A minibinder against a Planctomycetota globin domain-containing protein

Target sequence: MNSTLSAAQADMIKQSFGLLSSQAAEIVDQFYDNLFKAAPGVRSMFPSDMTEQKRHLLSAIKLVVQNADRLHALEAPLNEMGARHVGYGAKPEHYPVVRDTLLATLAEIAGNAWTDEIQAAWTEALNLVAAAMLRGAEGQKRLAA

Starting binder, 71 residues: SEEEVKERARDMLELLDEMKEANPDIDEEALQDLKSFRREVGADPGNPEKAIAGFFISIIVLFLLAALGIS

Co-folded model of the target and the binder:
């Protein structure tokens, strides 16, 4: 199991991060279109008018972008919160759907700027996060058994 | 269960407060929008639209923050 990113992969994530700061509104619109295309079964869980949902996600992305240079201090608490929120009322299979939809959306928005190396770096980072969250949930089930 | 919902709401609100302390020039409209949304999800935990939306937003935020913070 891979547990760390290479320095080159970390640099690629930081360099591609400008995509989020300049095109957040387009990312939001495309993300939900891609989500409902990839997982039509979740569409009925969302309202027919997506205006508020898109606003909330755009707000979240704006805050991440505005705090990107200060987020290293929050990494451990965020991973713990992510593991805790797995049981918030959603299924574990939703993590890969969100991950793949986000990756596809970023690639579409970046176009030719989205290299195979950038894709691999983001995929590895998101896999590390998802694996940590899923291991936390799995470990709690074993202790409860 | 109501206690558990309040605990989850507090966690997200706490993160938002930490972001504001780290960046006093933060986009206050975006901050208040998420605070309002999180409080509303906590007040109506049986509403699947709000619960699912909160889940997806939380996952996306965690993925983005972890990807940036892993570096």
């Amino acid at each position: 199991m891979n547990s760390t990113l290479s320095a080159a992969q970390a640099d690629m994530i930081k360099q591609s991060f400008g995509l989020l700061s300049s095109q957040a509104a387009e990312i939001v619109d495309q993300f939900y279109d891609n989500l409902f295309k990839a997982a039509p079964g979740v569409r009925s869980m969302f309202p027919s008018d997506m205006t508020e949902q898109k606003r909330h996600l755009l707000s979240a992305i704006k805050l991440v972008v505005q705090n990107a240079d200060r987020l290293h201090a929050l990494e451990a608490p965020l991973n713990e919160m992510g593991a805790r929120h797995v049981g918030y009322g959603a299924k574990p299979e939703h993590y890969p759907v969100v991950r793949d939809t986000l990756l596809a959306t970023l690639a579409e928005i970046a176009g030719n700027a989205w290299t195979d190396e950038i894709q691999a770096a983001w995929t590895e980072a998101l896999n590390l996060v998802a694996a940590a969250m899923l291991r936390g949930a799995e470990g709690q089930k074993r202790l409860a058994a | 269960s109501e206690e558990e919902v309040k605990e989850r709401a507090r966690d997200m609100l706490e993160l938002l407060d930490e972001m504001k302390e780290a960046n006093p020039d933060i986009d206050e409209e975006a901050l208040q929008d998420l605070k309002s949304f999180r409080r509303e999800v906590g007040a109506d935990p049986g509403n699947p639209e709000k619960a699912i939306a909160g889940f997806f937003i939380s996952i996306i935020v965690l993925f983005l923050l972890a990807a940036l913070g892993i570096s």

The site was a largely helical, hydrophobic cleft in the globin. Binder helix 3 lay among target residues such as Phe31, Tyr95, Val98 and Val129. Helix 1 ran past the target's Leu74, Arg84 and Tyr88, a loop crossed its Leu63 and Gln66, and helix 2 met the more polar stretch from Arg55 to Ser59.

All structures and effects here were computed rather than measured, with each design judged by a score for its predicted interface. Each was made from, and compared with, the best design so far, called the template.

1. L34I, F37N and F56W together ranked worse than the starting binder. Binder Leu34 and Phe37 had both rested against target His56, while binder Phe56 sat among the target's Leu35, Phe46 and Val98. Tryptophan may have crowded that pocket, but the design could not be placed reliably, and no single replacement could be blamed.

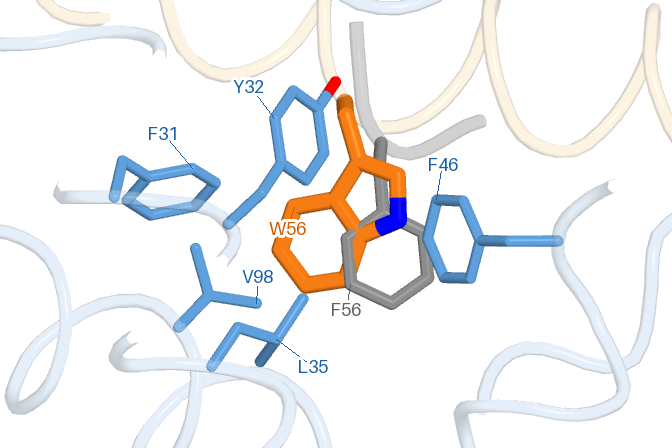
F56W, with the old side chain in gray, the new one in orange, and target Phe31, Tyr32, Leu35, Phe46 and Val98 in blue. The close-ups each come from a single predicted structure, whose polar contacts are dashed; the description keeps to bonds found in a majority of the models.

2. R8K, L34I and L65K greatly reduced predicted binding. In the template, binder Arg8 touched target Tyr88, and binder Leu65 lay against the target's Val64, Leu71 and Leu78. Burying a charged lysine in that nonpolar patch was a plausible cause, although the new pose was uncertain and the other replacements may have contributed.

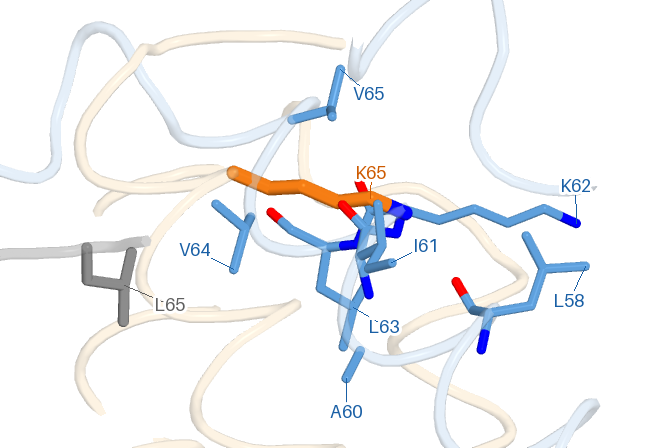
L65K, laid onto the template's pose, near target Ala60, Ile61, Leu63 and Val64.

3. The design with R8M, I52A and F63Y was superior by the score and became the template. Binder Tyr63 kept most of the phenylalanine's packing, against target Val98, Arg99, Leu126 and Val129, and added a hydrogen bond to the backbone of target Tyr95. Binder Ala52 still reached target Met45, while position 8 traded target Tyr88 for a faint contact with His85. The new hydrogen bond offered the likeliest explanation, but the three effects were not separated.

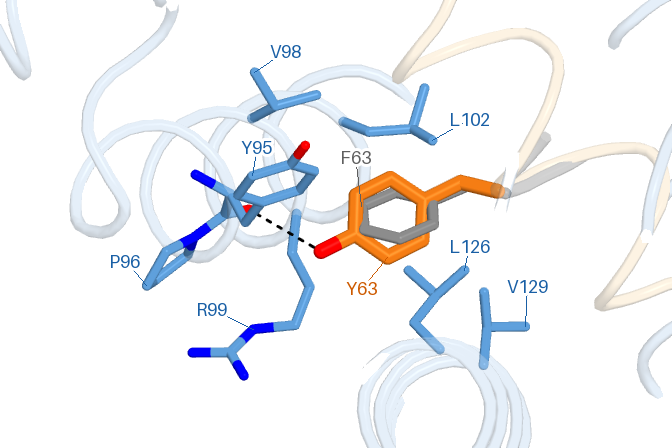
F63Y among target Tyr95, Val98, Arg99, Leu126 and Val129.

4. I59V, V61A and Y63W ranked far worse. Binder Trp63 stayed in the pocket but lacked the hydrogen bond to target Tyr95. Binder Val59 only grazed the target, where isoleucine had packed against Tyr95 and Val98, and position 61 made little contact before or after. Either loss around target Tyr95 could have mattered.

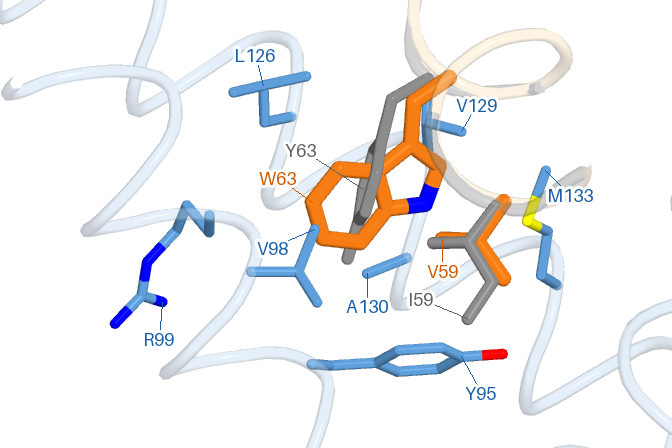
Y63W and I59V with target Tyr95, Val98, Arg99, Leu126 and Val129.

5. Predicted binding improved with I26L, which was carried forward. In the binder's loop, isoleucine had touched target Leu63, and leucine reached Gln66 as well. Binder Met19 also gained a backbone hydrogen bond to target Asn67, and binder Leu64 met target Phe17. Moving the side chain's branch outward apparently suited this surface.

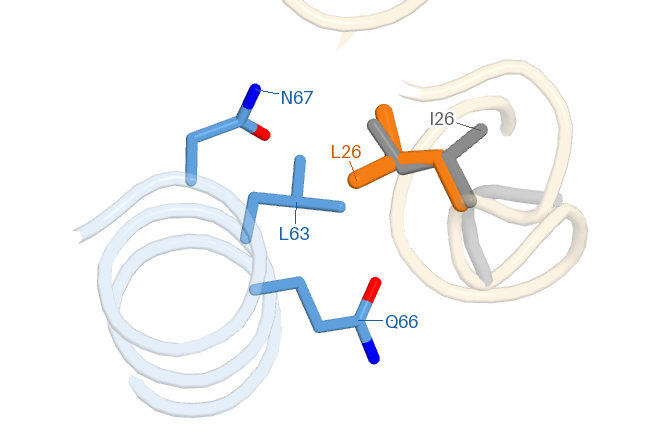
I26L beside target Leu63, Gln66 and Asn67.

6. E7R was inferior by the score. Binder Glu7, in helix 1, had lain against target Arg84, whereas arginine only brushed that residue and Tyr88. Exchanging a negative charge for a positive one beside a target arginine probably turned attraction into repulsion.

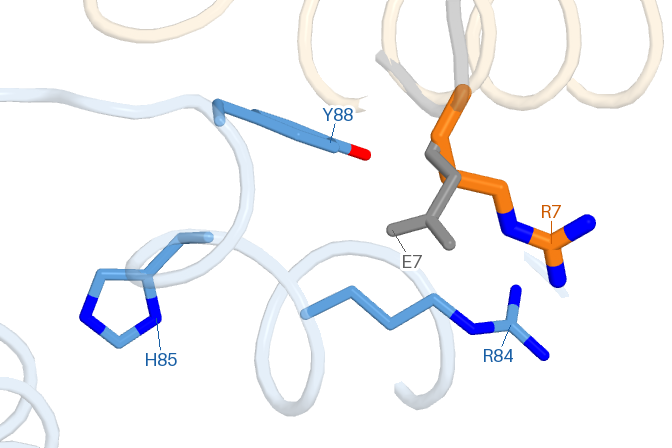
E7R near target Arg84, His85 and Tyr88.

7. With E7Y, A52Y and S58Y, predicted binding was sharply reduced. Binder position 7 shifted from target Arg84 to Tyr88, and Tyr52 remained on target Met45. Binder Tyr58 pressed against target Met81 and His85, where serine had hardly made contact. All three rings found partners, so the contacts did not readily explain the drop, though their bulk may have displaced binder Leu15 and Ile57, which each lost packing.

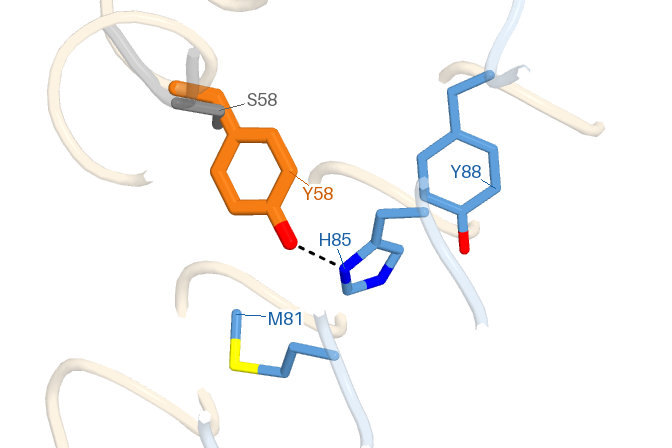
S58Y with target Met81, His85 and Tyr88.

8. I57V ranked worse. Binder Ile57, in helix 3, had packed against target His56 and Leu57, but valine made only glancing contact with the target's Tyr32 and Ala60. Being one carbon shorter seemed to leave it out of reach of its former partners.

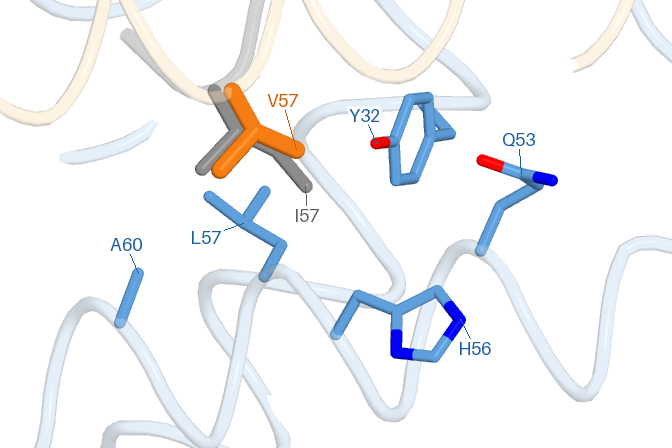
I57V with target Tyr32, Gln53, His56, Leu57 and Ala60.

9. By the score, I59A was far inferior. Binder Ile59 had filled the space against target Tyr95 and Val98, while alanine scarcely reached the target's Val98 and His85. It probably left a hydrophobic gap, consistent with the weakened packing of valine in design 4.

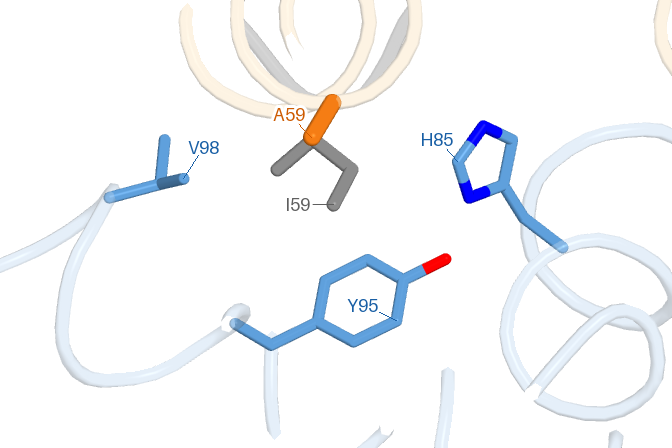
I59A near target His85, Tyr95 and Val98.

10. The replacement I57D reduced predicted binding. Packing against target His56 and Leu57 faded to marginal contact, and the aspartate gained no salt bridge or hydrogen bond in return. Together with design 8, this suggested that the position needed a nonpolar side chain of sufficient reach.

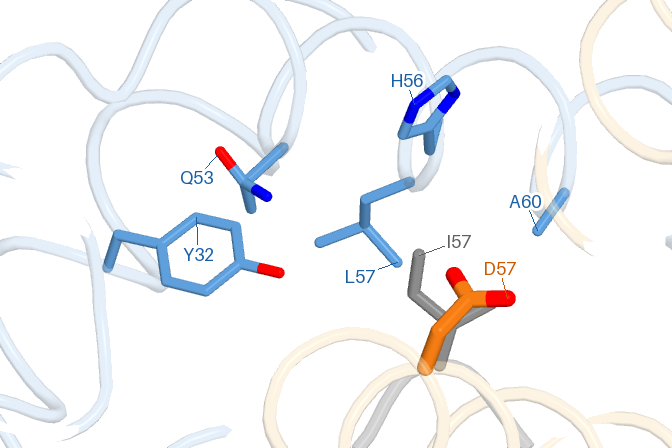
I57D with target Tyr32, Gln53, His56, Leu57 and Ala60.

11. Combining M8R, Y63M and I70S gave a design that ranked far worse. Binder Arg8 lost the contact that methionine made with target His85 in this template. Binder Met63 gave up the hydrogen bond to target Tyr95 and part of the ring's packing. Binder Ser70 kept target Leu5 but lost Ala125 and Leu128. Any of these losses could have contributed.

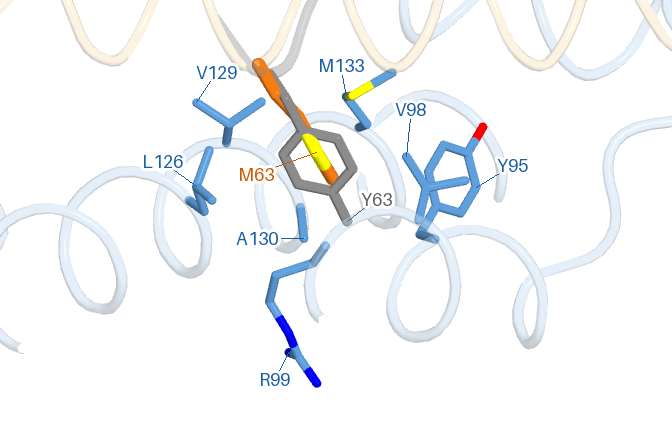
Y63M among target Tyr95, Val98, Arg99, Leu126 and Val129.

12. Y63M alone also greatly reduced predicted binding. Methionine still touched target Tyr95, Val98, Arg99 and Leu126, but lost the backbone hydrogen bond and the contacts with target Val129, Ala130 and Met133. This replacement was therefore enough for a large drop without the others in design 11. A flexible nonpolar chain apparently could not stand in for a ring tipped with a hydroxyl.

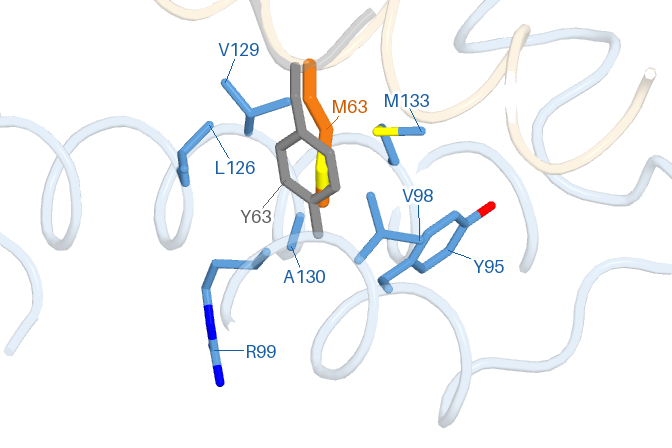
Y63M with target Tyr95, Val98, Arg99, Val129, Ala130 and Met133.

13. E7R, E14R and L34Q ranked better, and all three entered the template. Binder Arg14 formed a salt bridge with target Glu80, where glutamate had made no lasting contact. Binder Gln34 kept the leucine's packing against target Ser59 and Ala60, reached Leu63, and hydrogen bonded to the backbone of target His56. Binder Arg7 sat near the like charge of target Arg84 and had ranked worse alone, so the gain presumably came from one or both of the other replacements.

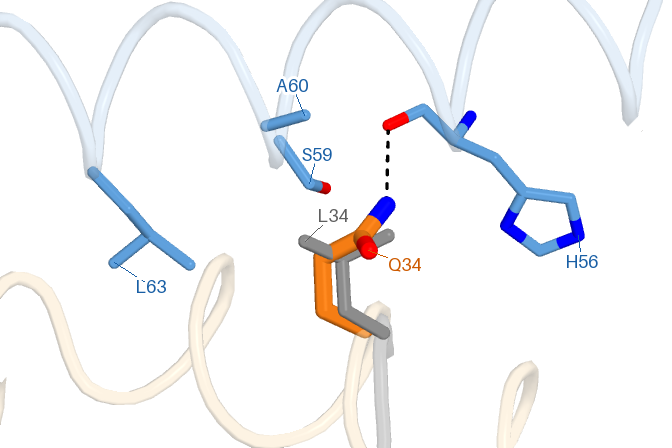
L34Q beside target His56, Ser59, Ala60 and Leu63.

14. E2P, E4D and A66L left predicted binding essentially unchanged. Binder position 2 had no stable contact in either form, and Asp4 kept target Tyr88 but lost Gly87. Binder Leu66 extended the alanine's contact with target Val129 to Leu78 and Met133, while binder Met19 lost several interactions. Gains and losses may have cancelled.

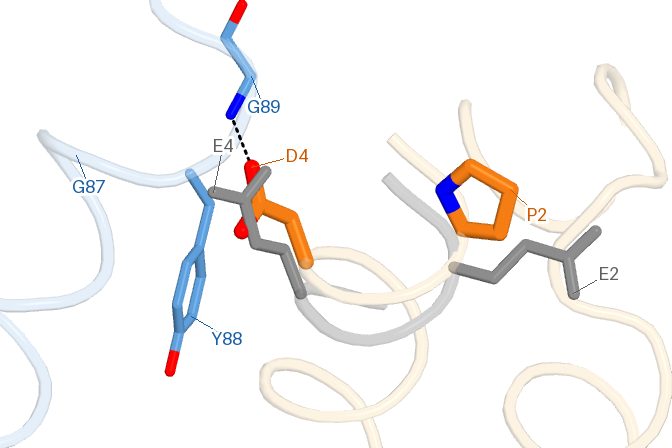
E4D and E2P with target Gly87, Tyr88 and Gly89.

15. I60V ranked about level with the template and was not kept. Valine touched target Phe31 and Leu57 just as isoleucine had, which probably explained why shortening was tolerated here but not at binder position 57.

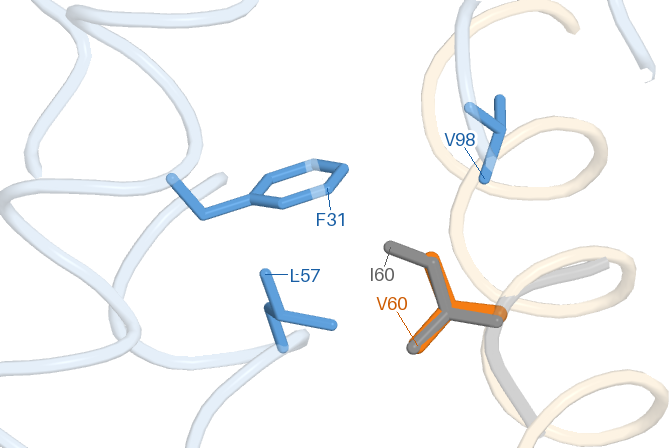
I60V near target Phe31, Leu57 and Val98.

16. The A53K design was far inferior by the score. Binder Ala53 had lightly touched target Phe46 and Gln53, and with lysine no dependable pose emerged. There may have been too little room for a long, charged side chain, but no new contacts were available to confirm this.

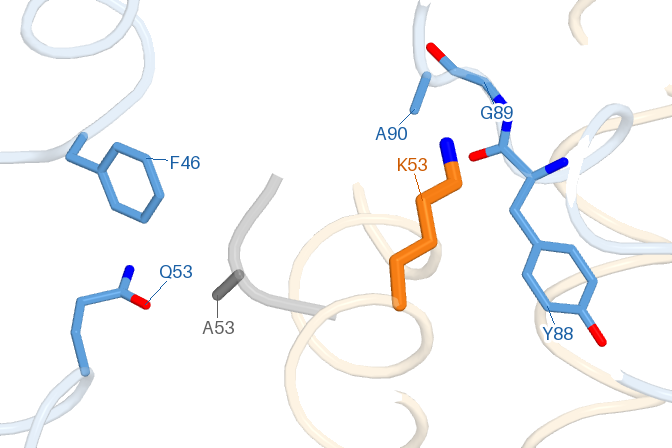
A53K, laid onto the template's pose, with target Phe46, Gln53, Tyr88, Gly89 and Ala90.

The best overall was design 13: SEEEVKRMARDMLRLLDEMKEANPDLDEEALQDQKSFRREVGADPGNPEKAAAGFFISIIVLYLLAALGIS

It carried E7R, R8M, E14R, I26L, L34Q, I52A and F63Y, ranked far better than the starting binder, and had a confidently predicted interface.

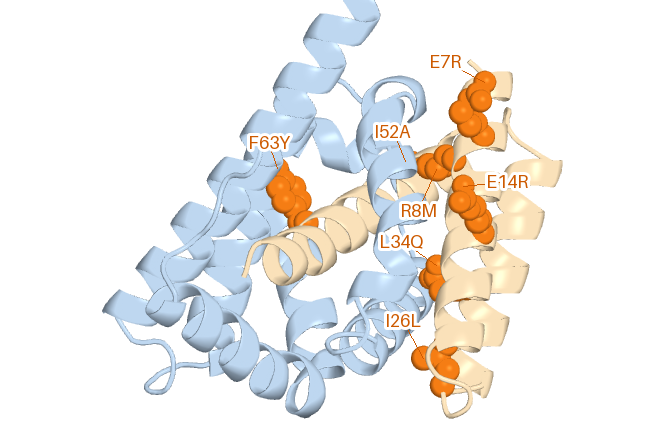
The whole final complex, with the target in pale blue, the binder in pale orange, and side chains that differ from the start as orange spheres.

The predictions favored a hydrophobic binder helix 3 fitted closely to the cleft. The clearest preferences were for tyrosine at 63, combining ring packing with a hydrogen bond to the backbone of target Tyr95, and for the reach of isoleucine at 57 and 59. Binder Phe56 and Leu65 also lay in nonpolar pockets, though neither was replaced alone. Position 60 accepted valine, and position 53 did much better with alanine than lysine.

Outside that helix, the predictions favored leucine at binder position 26 and, as a pair, Arg14 facing target Glu80 and Gln34 facing the backbone of target His56. They disfavored shortening binder residues 57 or 59, removing Tyr63, adding several bulky rings at once, and introducing charge at 53, 57 or probably 65. A positive charge beside target Arg84 was also unfavorable on its own, even though the best design carried one.